# Interface mutations in a minibinder designed against NfuA

The starting design is a helical, 94-residue minibinder with no reliably predicted placement on its target, the Fe-S cluster biogenesis protein NfuA from Actinomycetes. All structures and binding effects here are computed rather than measured.

Target sequence, possibly a single domain: MGEPAARARPVGASARRLEDAEATDRVERAESAGPADGVAERLDDVEVADLVGRVEAELSALESMPGATAARALDAVALLTRVYGEALARIVDRVAGDRAVAGELAADELVGHLLVLHGVHPEPLPQRVARALDRLRPLLGGGEARLEGVEGGIARVRLSGTHGCGTRPLEDAVRDAVLATAPELSRVDLRSGEPAFVPVEALLSRPSAAP

Starting binder: DERRFLRALDDDDDDDDLAREARRLYRRADRLEARFLAARRRAGRGRDDRRAYERAKLRGFLSGLRFSLKFSGDRSLRRARFYEAAKFLRPFLR

Predicted complex (target, then binder):
Amino acid sequence: MGEPAARARPVGASARRLEDAEATDRVERAESAGPADGVAERLDDVEVADLVGRVEAELSALESMPGATAARALDAVALLTRVYGEALARIVDRVAGDRAVAGELAADELVGHLLVLHGVHPEPLPQRVARALDRLRPLLGGGEARLEGVEGGIARVRLSGTHGCGTRPLEDAVRDAVLATAPELSRVDLRSGEPAFVPVEALLSRPSAAP
Amino acid sequence: DERRFLRALDDDDDDDDLAREARRLYRRADRLEARFLAARRRAGRGRDDRRAYERAKLRGFLSGLRFSLKFSGDRSLRRARFYEAAKFLRPFLR
């Protein structure tokens, strides 16, 4: 009888394993009559974004209403958010010893944002920063952004290989990306690894550097 | 999926639509941040100001989350996505 558990859901499994897990899920779904049978209907990221938009609309409506009833409703939402934040912290505590699971939680867009919001992200600050900087690579145009250290709530980040005048929008994007994933920092100090004039090595390495 | 991504990059109308929506959400985020910072400045004055601060904090979080979830694809406006999320989340987590 001992069938191996087909737990294909948490990881981007191979297409064959995923297809097998989906076939099993399809049979179970077909037998359940939908959410009314106690099986929660799942939402994808776009559907969650739409739900968040509806929450925002309701909060806006409440904020435009005078009176203590609307104020108490807004306070209840804030308190409920704190309750779910504590529940999330307890979930993180239980999975902290399993790096694969913790990494999957951190990689999920919805879950990852909630982990940051509630100050319970399982990855250490340097790992979170390194990942955020890696995601910026398309913006860096072949350059690199690297965390050099964190001291006193200040992260030092080195930009190198970025070519061009007007790097201020890039620097702002890097600073904000780091702060988004490491909100415990008070500041990000950016340091360019290269002066405005091009080093001789860079000129010699380009075939078109000759006039 | 890669073909769809490349086609969207070459389509000026699609890029313009995403850029307009990102700018709209960015301006909304900017207004919510200003409200939050004003509420934070007053938060020590009493219970009502602290509650206004907590509400503004939640609004900023929800707006940043909505943006991130909606525009999180590989071709999405990466700079705007990171900046928007960072702008909303940073004040709430200090």
């Amino acid at each position: 009888m001992g069938e191996p558990a087909a737990r294909a859901r948490p990881v981007g499994a191979s297409a064959r394993r995923l297809e097998d897990a989906e076939a099993t899920d399809r049979v179970e779904r077909a037998e359940s009559a939908g959410p009314a049978d106690g099986v929660a209907e799942r939402l994808d990221d776009v559907e969650v974004a739409d739900l968040v938009g509806r929450v925002e609309a309701e909060l806006s409506a409440l904020e435009s209403m005078p009176g203590a009833t609307a104020a108490r409703a807004l306070d209840a939402v804030a308190l409920l958010t704190r309750v779910y934040g504590e529940a999330l912290a307890r979930i993180v505590d239980r999975v902290a010893g399993d790096r694969a699971v913790a990494g999957e939680l951190a990689a999920d867009e919805l879950v990852g944002h909630l982990l940051v919001l509630h100050g319970v992200h399982p990855e250490p600050l340097p790992q979170r920063v390194a990942r955020a900087l890696d995601r910026l690579r398309p913006l860096l145009g072949g350059g690199e952004a690297r965390l050099e250290g964190v001291e006193g709530g200040i992260a030092r980040v080195r930009l190198s290989g970025t070519h061009g005048c007007g790097t201020r929008p890039l620097e702002d994007a890097v600073r904000d990306a780091v702060l988004a994933t490491a909100p415990e920092l008070s500041r990000v100090d950016l340091r360019s690894g290269e002066p405005a004039f091009v080093p001789v090595e860079a000129l010699l390495s380009r075939p078109s550097a000759a006039p | 999926d890669e073909r769809r991504f490349l086609r969207a990059l070459d389509d000026d109308d699609d890029d313009d639509d995403l850029a307009r929506e990102a700018r709209r959400l960015y301006r909304r985020a900017d207004r919510l941040e200003a409200r939050f910072l004003a509420a934070r400045r007053r938060a020590g004055r009493g219970r009502d100001d602290r509650r206004a601060y907590e509400r503004a904090k939640l609004r900023g979080f929800l707006s940043g989350l909505r943006f991130s979830l909606k525009f999180s694809g590989d071709r999405s406006l990466r700079r705007a996505r990171f900046y928007e999320a960072a702008k909303f989340l940073r004040p709430f987590l200090r």

Each round mutates the parent sequence, meaning the best binder so far, and is judged against it.

## 1. L65Y

Binder Leu65, in helix 3, has no defined contacts to begin with. The L65Y variant loses predicted affinity and is dropped. It too lacks a settled placement, so contacts cannot explain the loss.

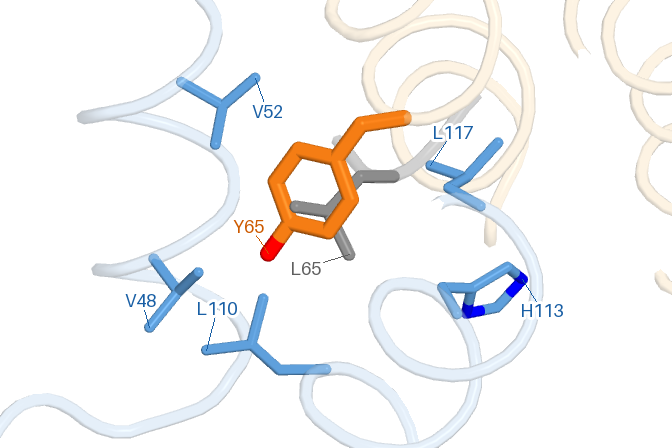
L65Y, with the old side chain gray, the new one orange, and target residues including Val52, Leu110 and His113 blue. Dashes in these pictures mark polar contacts in a single prediction; the description keeps to bonds found in a majority of the models.

## 2. G64S+S68N+A85H

Binder Gly64 and Ser68 (helix 3) and Ala85 (helix 4) likewise have no assigned partners. By the model's reckoning, this variant is a far stronger binder, and it becomes the parent sequence. Asn68 rests against target His113, which Ser64 grazes, and His85 meets target Ala180. The larger polar side chains may together fix the binder's position.

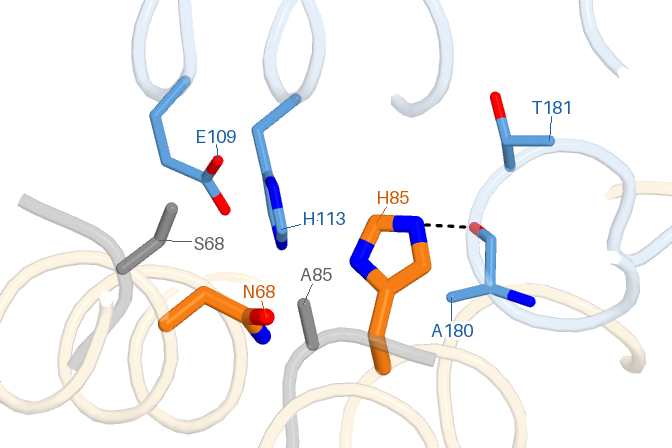
S68N+A85H with target Glu109, His113, Ala180 and Thr181.

## 3. R51H+S72H+H85N+A86M

Binder Arg51 (helix 3) forms a salt bridge with target Asp75, and loop residue Ser72 brushes target Asp45. In helix 4, His85 contacts target Ala180, while Ala86 has no lasting partner. Next to the parent sequence, the variant is predicted to bind far worse and is discarded. It no longer docks reliably, perhaps because histidine, shorter and mostly neutral, cannot sustain the salt bridge.

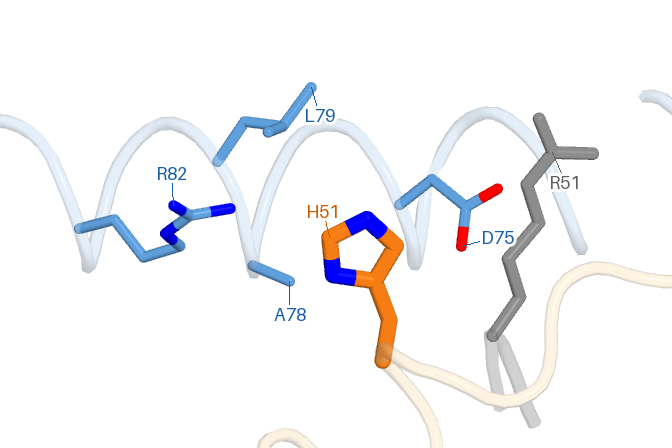
R51H with target Asp75, Ala78, Leu79 and Arg82.

## 4. F61M+L65F+F82R+L89F

Binder Phe61 lies against target His113, Leu114 and Leu117, and Leu65 against target Val52, Leu110 and His113. In helix 4, Phe82 skims target Ala173 and Leu89 is unengaged. These mutations greatly hurt modelled binding and are rejected. The placement becomes uncertain, possibly because helix 3's hydrophobic face no longer fits.

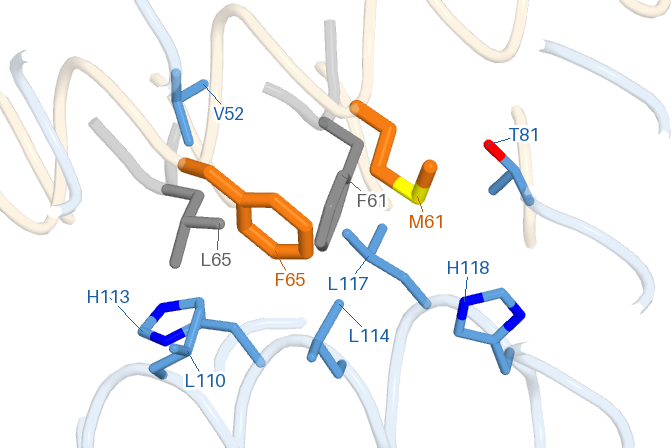
F61M+L65F with target Val52, Leu110, His113, Leu114 and Leu117.

## 5. L89M

Binder Leu89 makes no persistent target contact. The L89M variant roughly keeps its predicted affinity, and the parent sequence stands. Met89 reaches target Val116 as the binder shifts, apparently without net benefit.

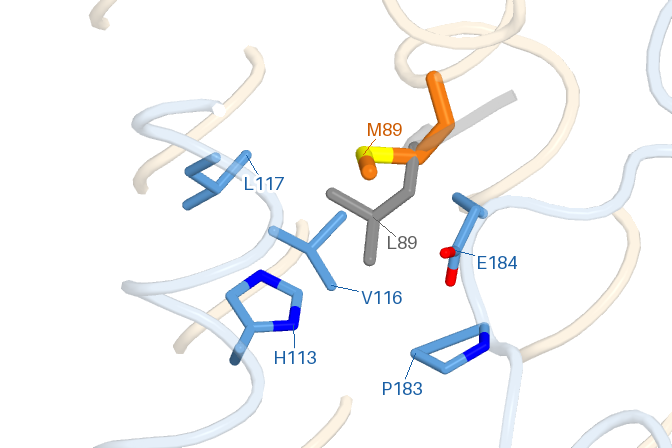
L89M with target Val116, Leu117 and Pro183.

## 6. K70R

Binder Lys70, in helix 3, forms a salt bridge with target Asp50. The model rates K70R a stronger binder, and it is carried forward. Arg70 only grazes target Val46 and Ala49, the binder repositions, and its Leu69 leaves target Leu110. These contacts do not explain the gain.

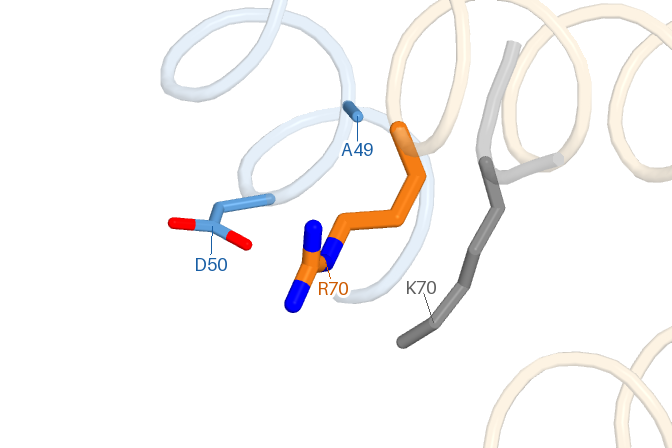
K70R with target Ala49 and Asp50.

## 7. R51G+L89Y+L93M

Binder Arg51 now only brushes target Asp75, while Leu89 and loop residue Leu93 lean on target Pro183. Relative to the parent sequence, predicted binding is far worse, and the variant is dropped. No dependable placement remains. Glycine may destabilize helix 3, or tyrosine may crowd the interface.

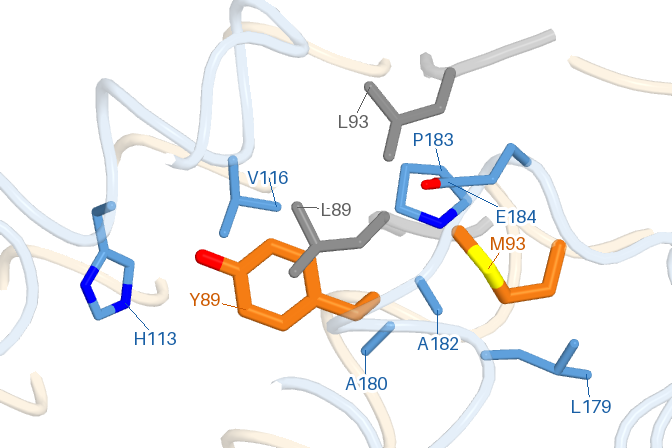
L89Y+L93M with target Val116, Ala180 and Pro183.

## 8. L69Y+R81K+L93F

Binder Leu69 (helix 3) nestles among target Asp45, Val48, Ala49 and Glu109. Arg81 (helix 4) pairs with that glutamate, and Leu93 contacts target Pro183. The combination sharply hurts predicted binding and is not kept. Docking becomes unreliable, perhaps because tyrosine overfills leucine's space, although no mutation is isolated.

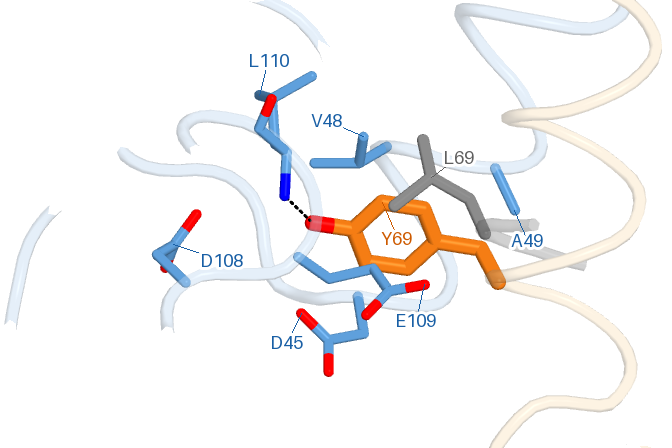
L69Y with target Asp45, Val48, Ala49 and Glu109.

## 9. F82V+L89E+P91A

In binder helix 4, Phe82 skims target Ala173 and Asp176, Leu89 rests on target Pro183, and Pro91 has no stable partner. The variant gains substantial predicted affinity and becomes the parent sequence.

The binder resettles, with Val82 against target Leu136, Pro138 and Leu139. Glu89 lightly touches target Val116, Ala177, Ala180 and Thr181, while Ala91 stays unengaged. Binder Leu58, Ser72 and His85 pick up target Leu59, Asp45 and Arg135 respectively, and binder Arg35 loses its salt bridge to target Glu63. Valine may suit its hydrophobic patch, and removing proline may steady the helix, but the contributions cannot be separated.

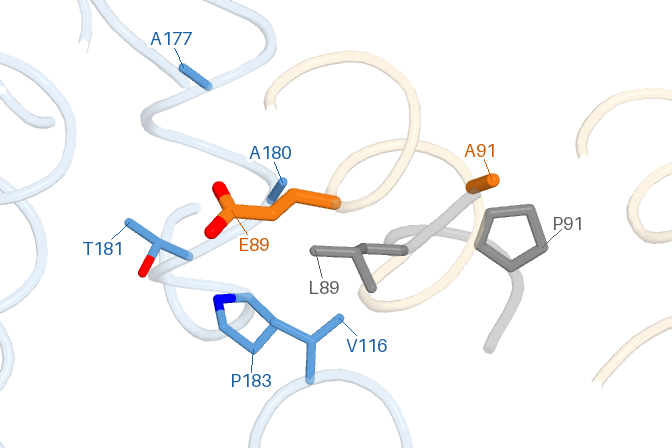
L89E+P91A with target Val116, Ala180, Thr181 and Pro183.

## 10. R59N+F61Y+R66K

In helix 3, binder Arg59 contacts target Leu59, hydrogen-bonds to Ser60 and pairs with Glu63. Binder Phe61 covers target His113, Leu114 and Leu117, while binder Arg66 crosses target Val52 and Gly53 and pairs with Glu56. The model judges the variant much weaker, and it is rejected. It has no settled placement, plausibly because shorter side chains miss the glutamates or the added hydroxyl disturbs nonpolar packing.

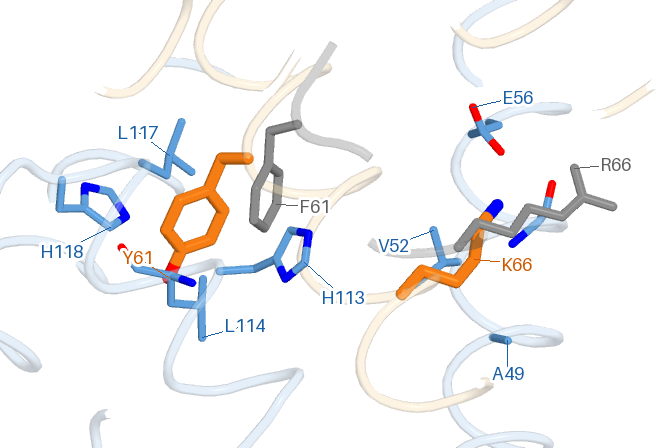
F61Y+R66K, superimposed on the parent sequence's pose, with target Val52, Glu56, His113 and Leu117.

## 11. L32K+L62I+L65K

Binder Leu32 (helix 2) grazes target Glu56. Leu62 sits against target Val52, Val55 and Glu56, and Leu65 against target Val52, Leu110 and His113. Beside the parent sequence, the variant is expected to bind far worse and is discarded. Its position is unresolved, and burying a charge at binder position 65 is one plausible cause.

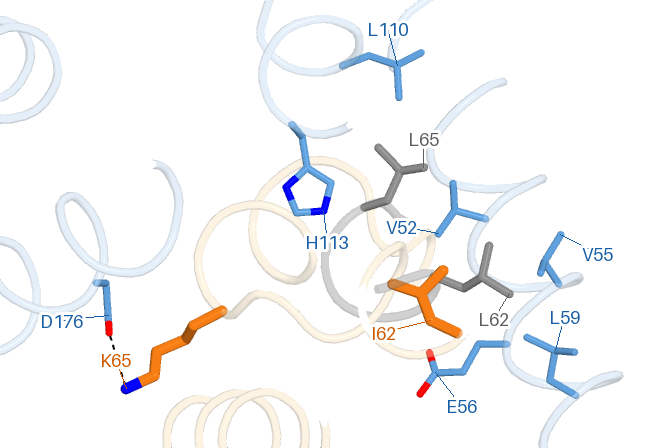
L62I+L65K with target Val52, Val55, Leu110 and His113.

## 12. S63E+L65H+R66V+V82W

Binder Ser63 (helix 3) brushes target Glu56, the salt-bridge partner of binder Arg66, while binder Leu65 and Val82 occupy their hydrophobic patches. The mutations severely hurt computed binding and are dropped. No reliable complex emerges. Adding acid and removing base near target Glu56 may cause repulsion, and both patches may fit poorly.

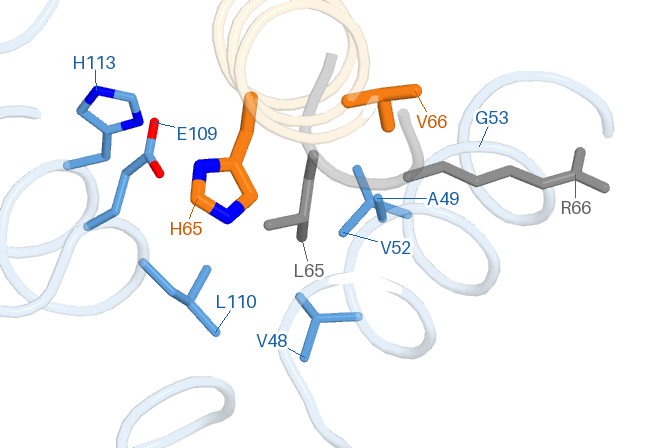
L65H+R66V with target Val52, Gly53, Leu110 and His113.

## 13. S63A

Binder Ser63 has only glancing contact with target Glu56. The S63A variant keeps about the same predicted affinity and is not adopted. Ala63 touches that glutamate just as lightly, suggesting the hydroxyl matters little. Elsewhere, binder Arg79 gains a hydrogen bond to the backbone of target Pro138, and binder Leu93 leaves target Val116.

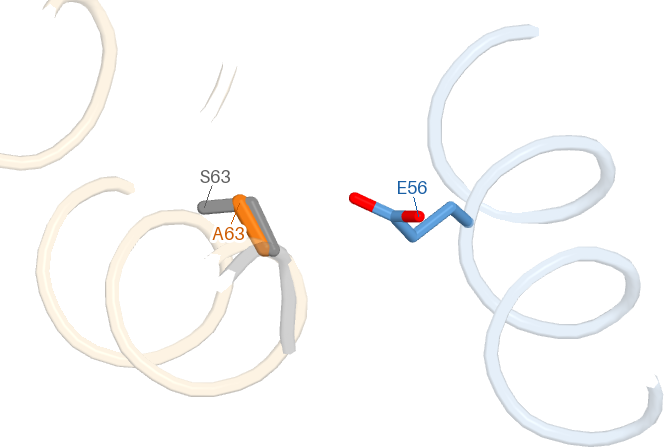
S63A with target Glu56.

## 14. F61M

Binder Phe61 presses against target His113, Leu114 and Leu117. By the model's estimate, F61M is a weaker binder, so phenylalanine stays. Met61 contacts target Leu117 and His118 as the binder shifts. Binder Arg35 regains target Glu63 and Leu58 reaches target Val77 and Ala78, but binder Lys57, Ser72 and His85 lose target Leu117, Asp45 and Arg135 respectively. The flat ring probably anchors helix 3 better than a flexible chain.

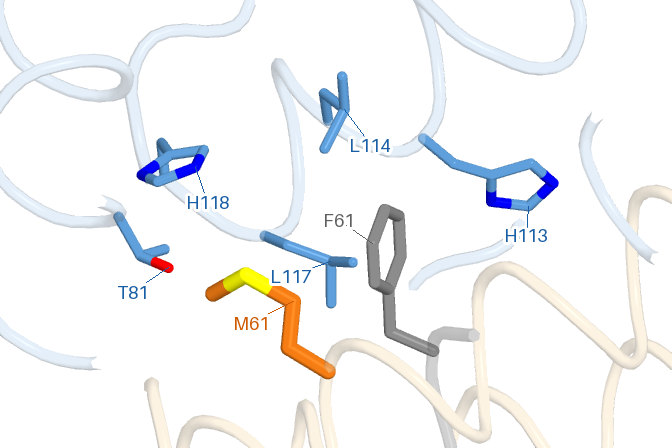
F61M with target His113, Leu114, Leu117 and His118.

## 15. L62Q+R70K+V82A

Binder Leu62 contacts target Val52, Val55 and Glu56; Arg70 skims target Val46 and Ala49; Val82 meets target Leu136, Pro138 and Leu139. Against the parent sequence, the variant is predicted to bind far worse and is rejected. Gln62 loses target Val55, Ala82 disengages, and Lys70 contacts target Ala49 and pairs with Asp50. Nearby binder arginines also rearrange. Lost hydrophobic packing probably outweighs the restored salt bridge.

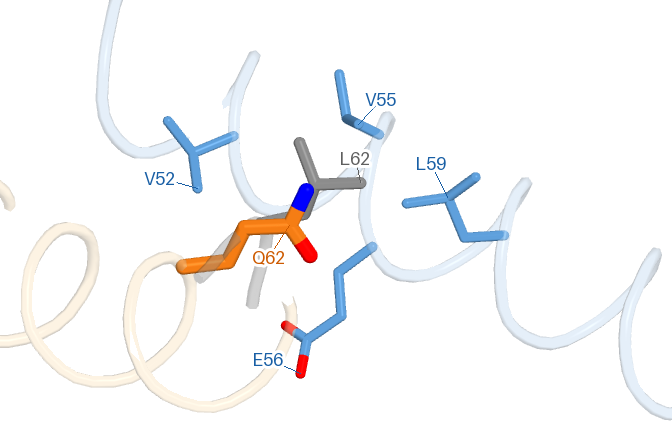
L62Q with target Val52, Val55, Glu56 and Leu59.

## 16. L62R+N68H+V82G

Binder Asn68 lies against target Glu109 and His113, while binder Leu62 and Val82 hold the patches around target Val52 and Leu139. This set greatly hurts predicted binding and is set aside. The binder finds no clear position, perhaps because neither charged arginine nor glycine can replace a nonpolar side chain there.

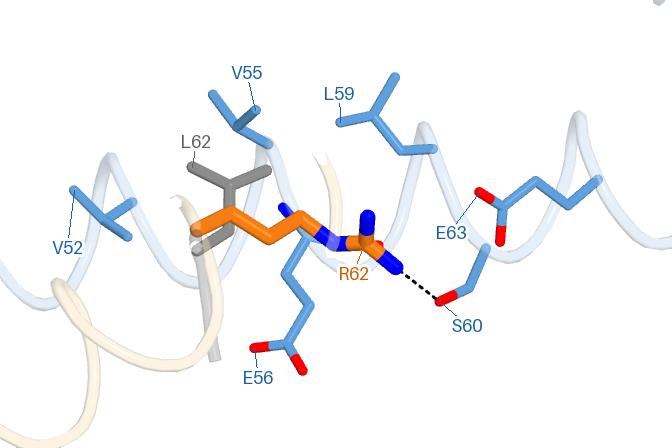
L62R with target Val52, Val55, Glu56 and Leu59.

## 17. G46S+E89M+F92Y+L93F

Binder loop residue Gly46 is unengaged, and Glu89 grazes the surface around target Ala180. Phe92 (helix 4) contacts target Val116 and Leu117, and Leu93 contacts target Val116, Ala180 and Thr181. The variant gains predicted affinity and is kept.

Ser46 remains free, Met89 settles on target Val116 and Thr181, and Tyr92 retains target Leu117. Phe93 spans target Val116, His121, Arg128, Thr181 and Pro183. Binder Asn68 gains a hydrogen bond to target Arg135, although binder Arg81 brings a like charge close to it. Fuller hydrophobic coverage may explain the joint gain.

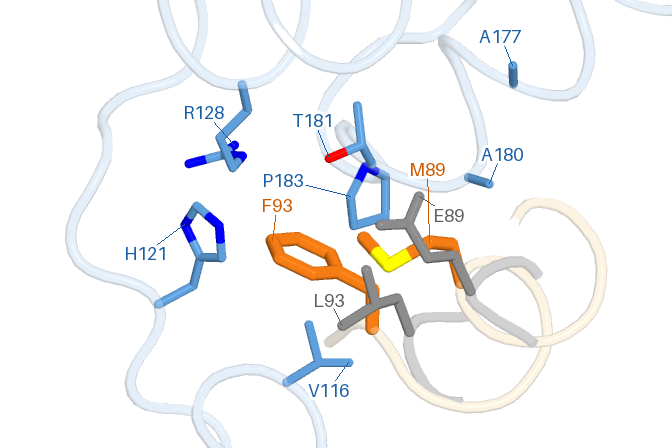
E89M+L93F with target Val116, His121, Arg128, Thr181 and Pro183.

## The best design and what the target favors

The best design carries G46S+G64S+S68N+K70R+F82V+A85H+L89M+P91A+F92Y+L93F. It is predicted to bind far better than the start, with a confidently modelled interface.

Its sequence: DERRFLRALDDDDDDDDLAREARRLYRRADRLEARFLAARRRAGRSRDDRRAYERAKLRGFLSSLRFNLRFSGDRSLRRARVYEHAKFMRAYFR

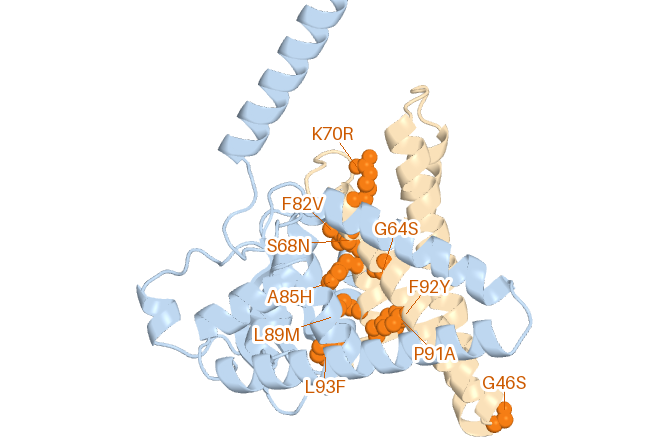
The final complex, with the target pale blue, the binder pale orange and side chains differing from the start as orange spheres.

The predictions favor a hydrophobic stripe on binder helix 3, formed by Phe61, Leu62, Leu65 and Leu69, facing target Val52, Leu110, His113 and Leu117. Only the preference for Phe61 is isolated in a docked complex; the rest is inferred mainly from combined mutations. Alongside, binder Arg51 and Arg55 pair with target Asp75, Arg59 with target Glu63, and Arg66 with target Glu56. Small polar residues at binder positions 64 and 68 suit target His113.

Along and just beyond binder helix 4, the predictions favor valine at 82 against target Leu136, Pro138 and Leu139, histidine at 85 beside target Arg135, and methionine at 89 with phenylalanine at 93 around target Val116. They disfavor combinations that put polar or charged residues into the stripe, enlarge Leu65 or Leu69, shorten the acid-facing arginines, or make position 82 much larger or smaller than valine.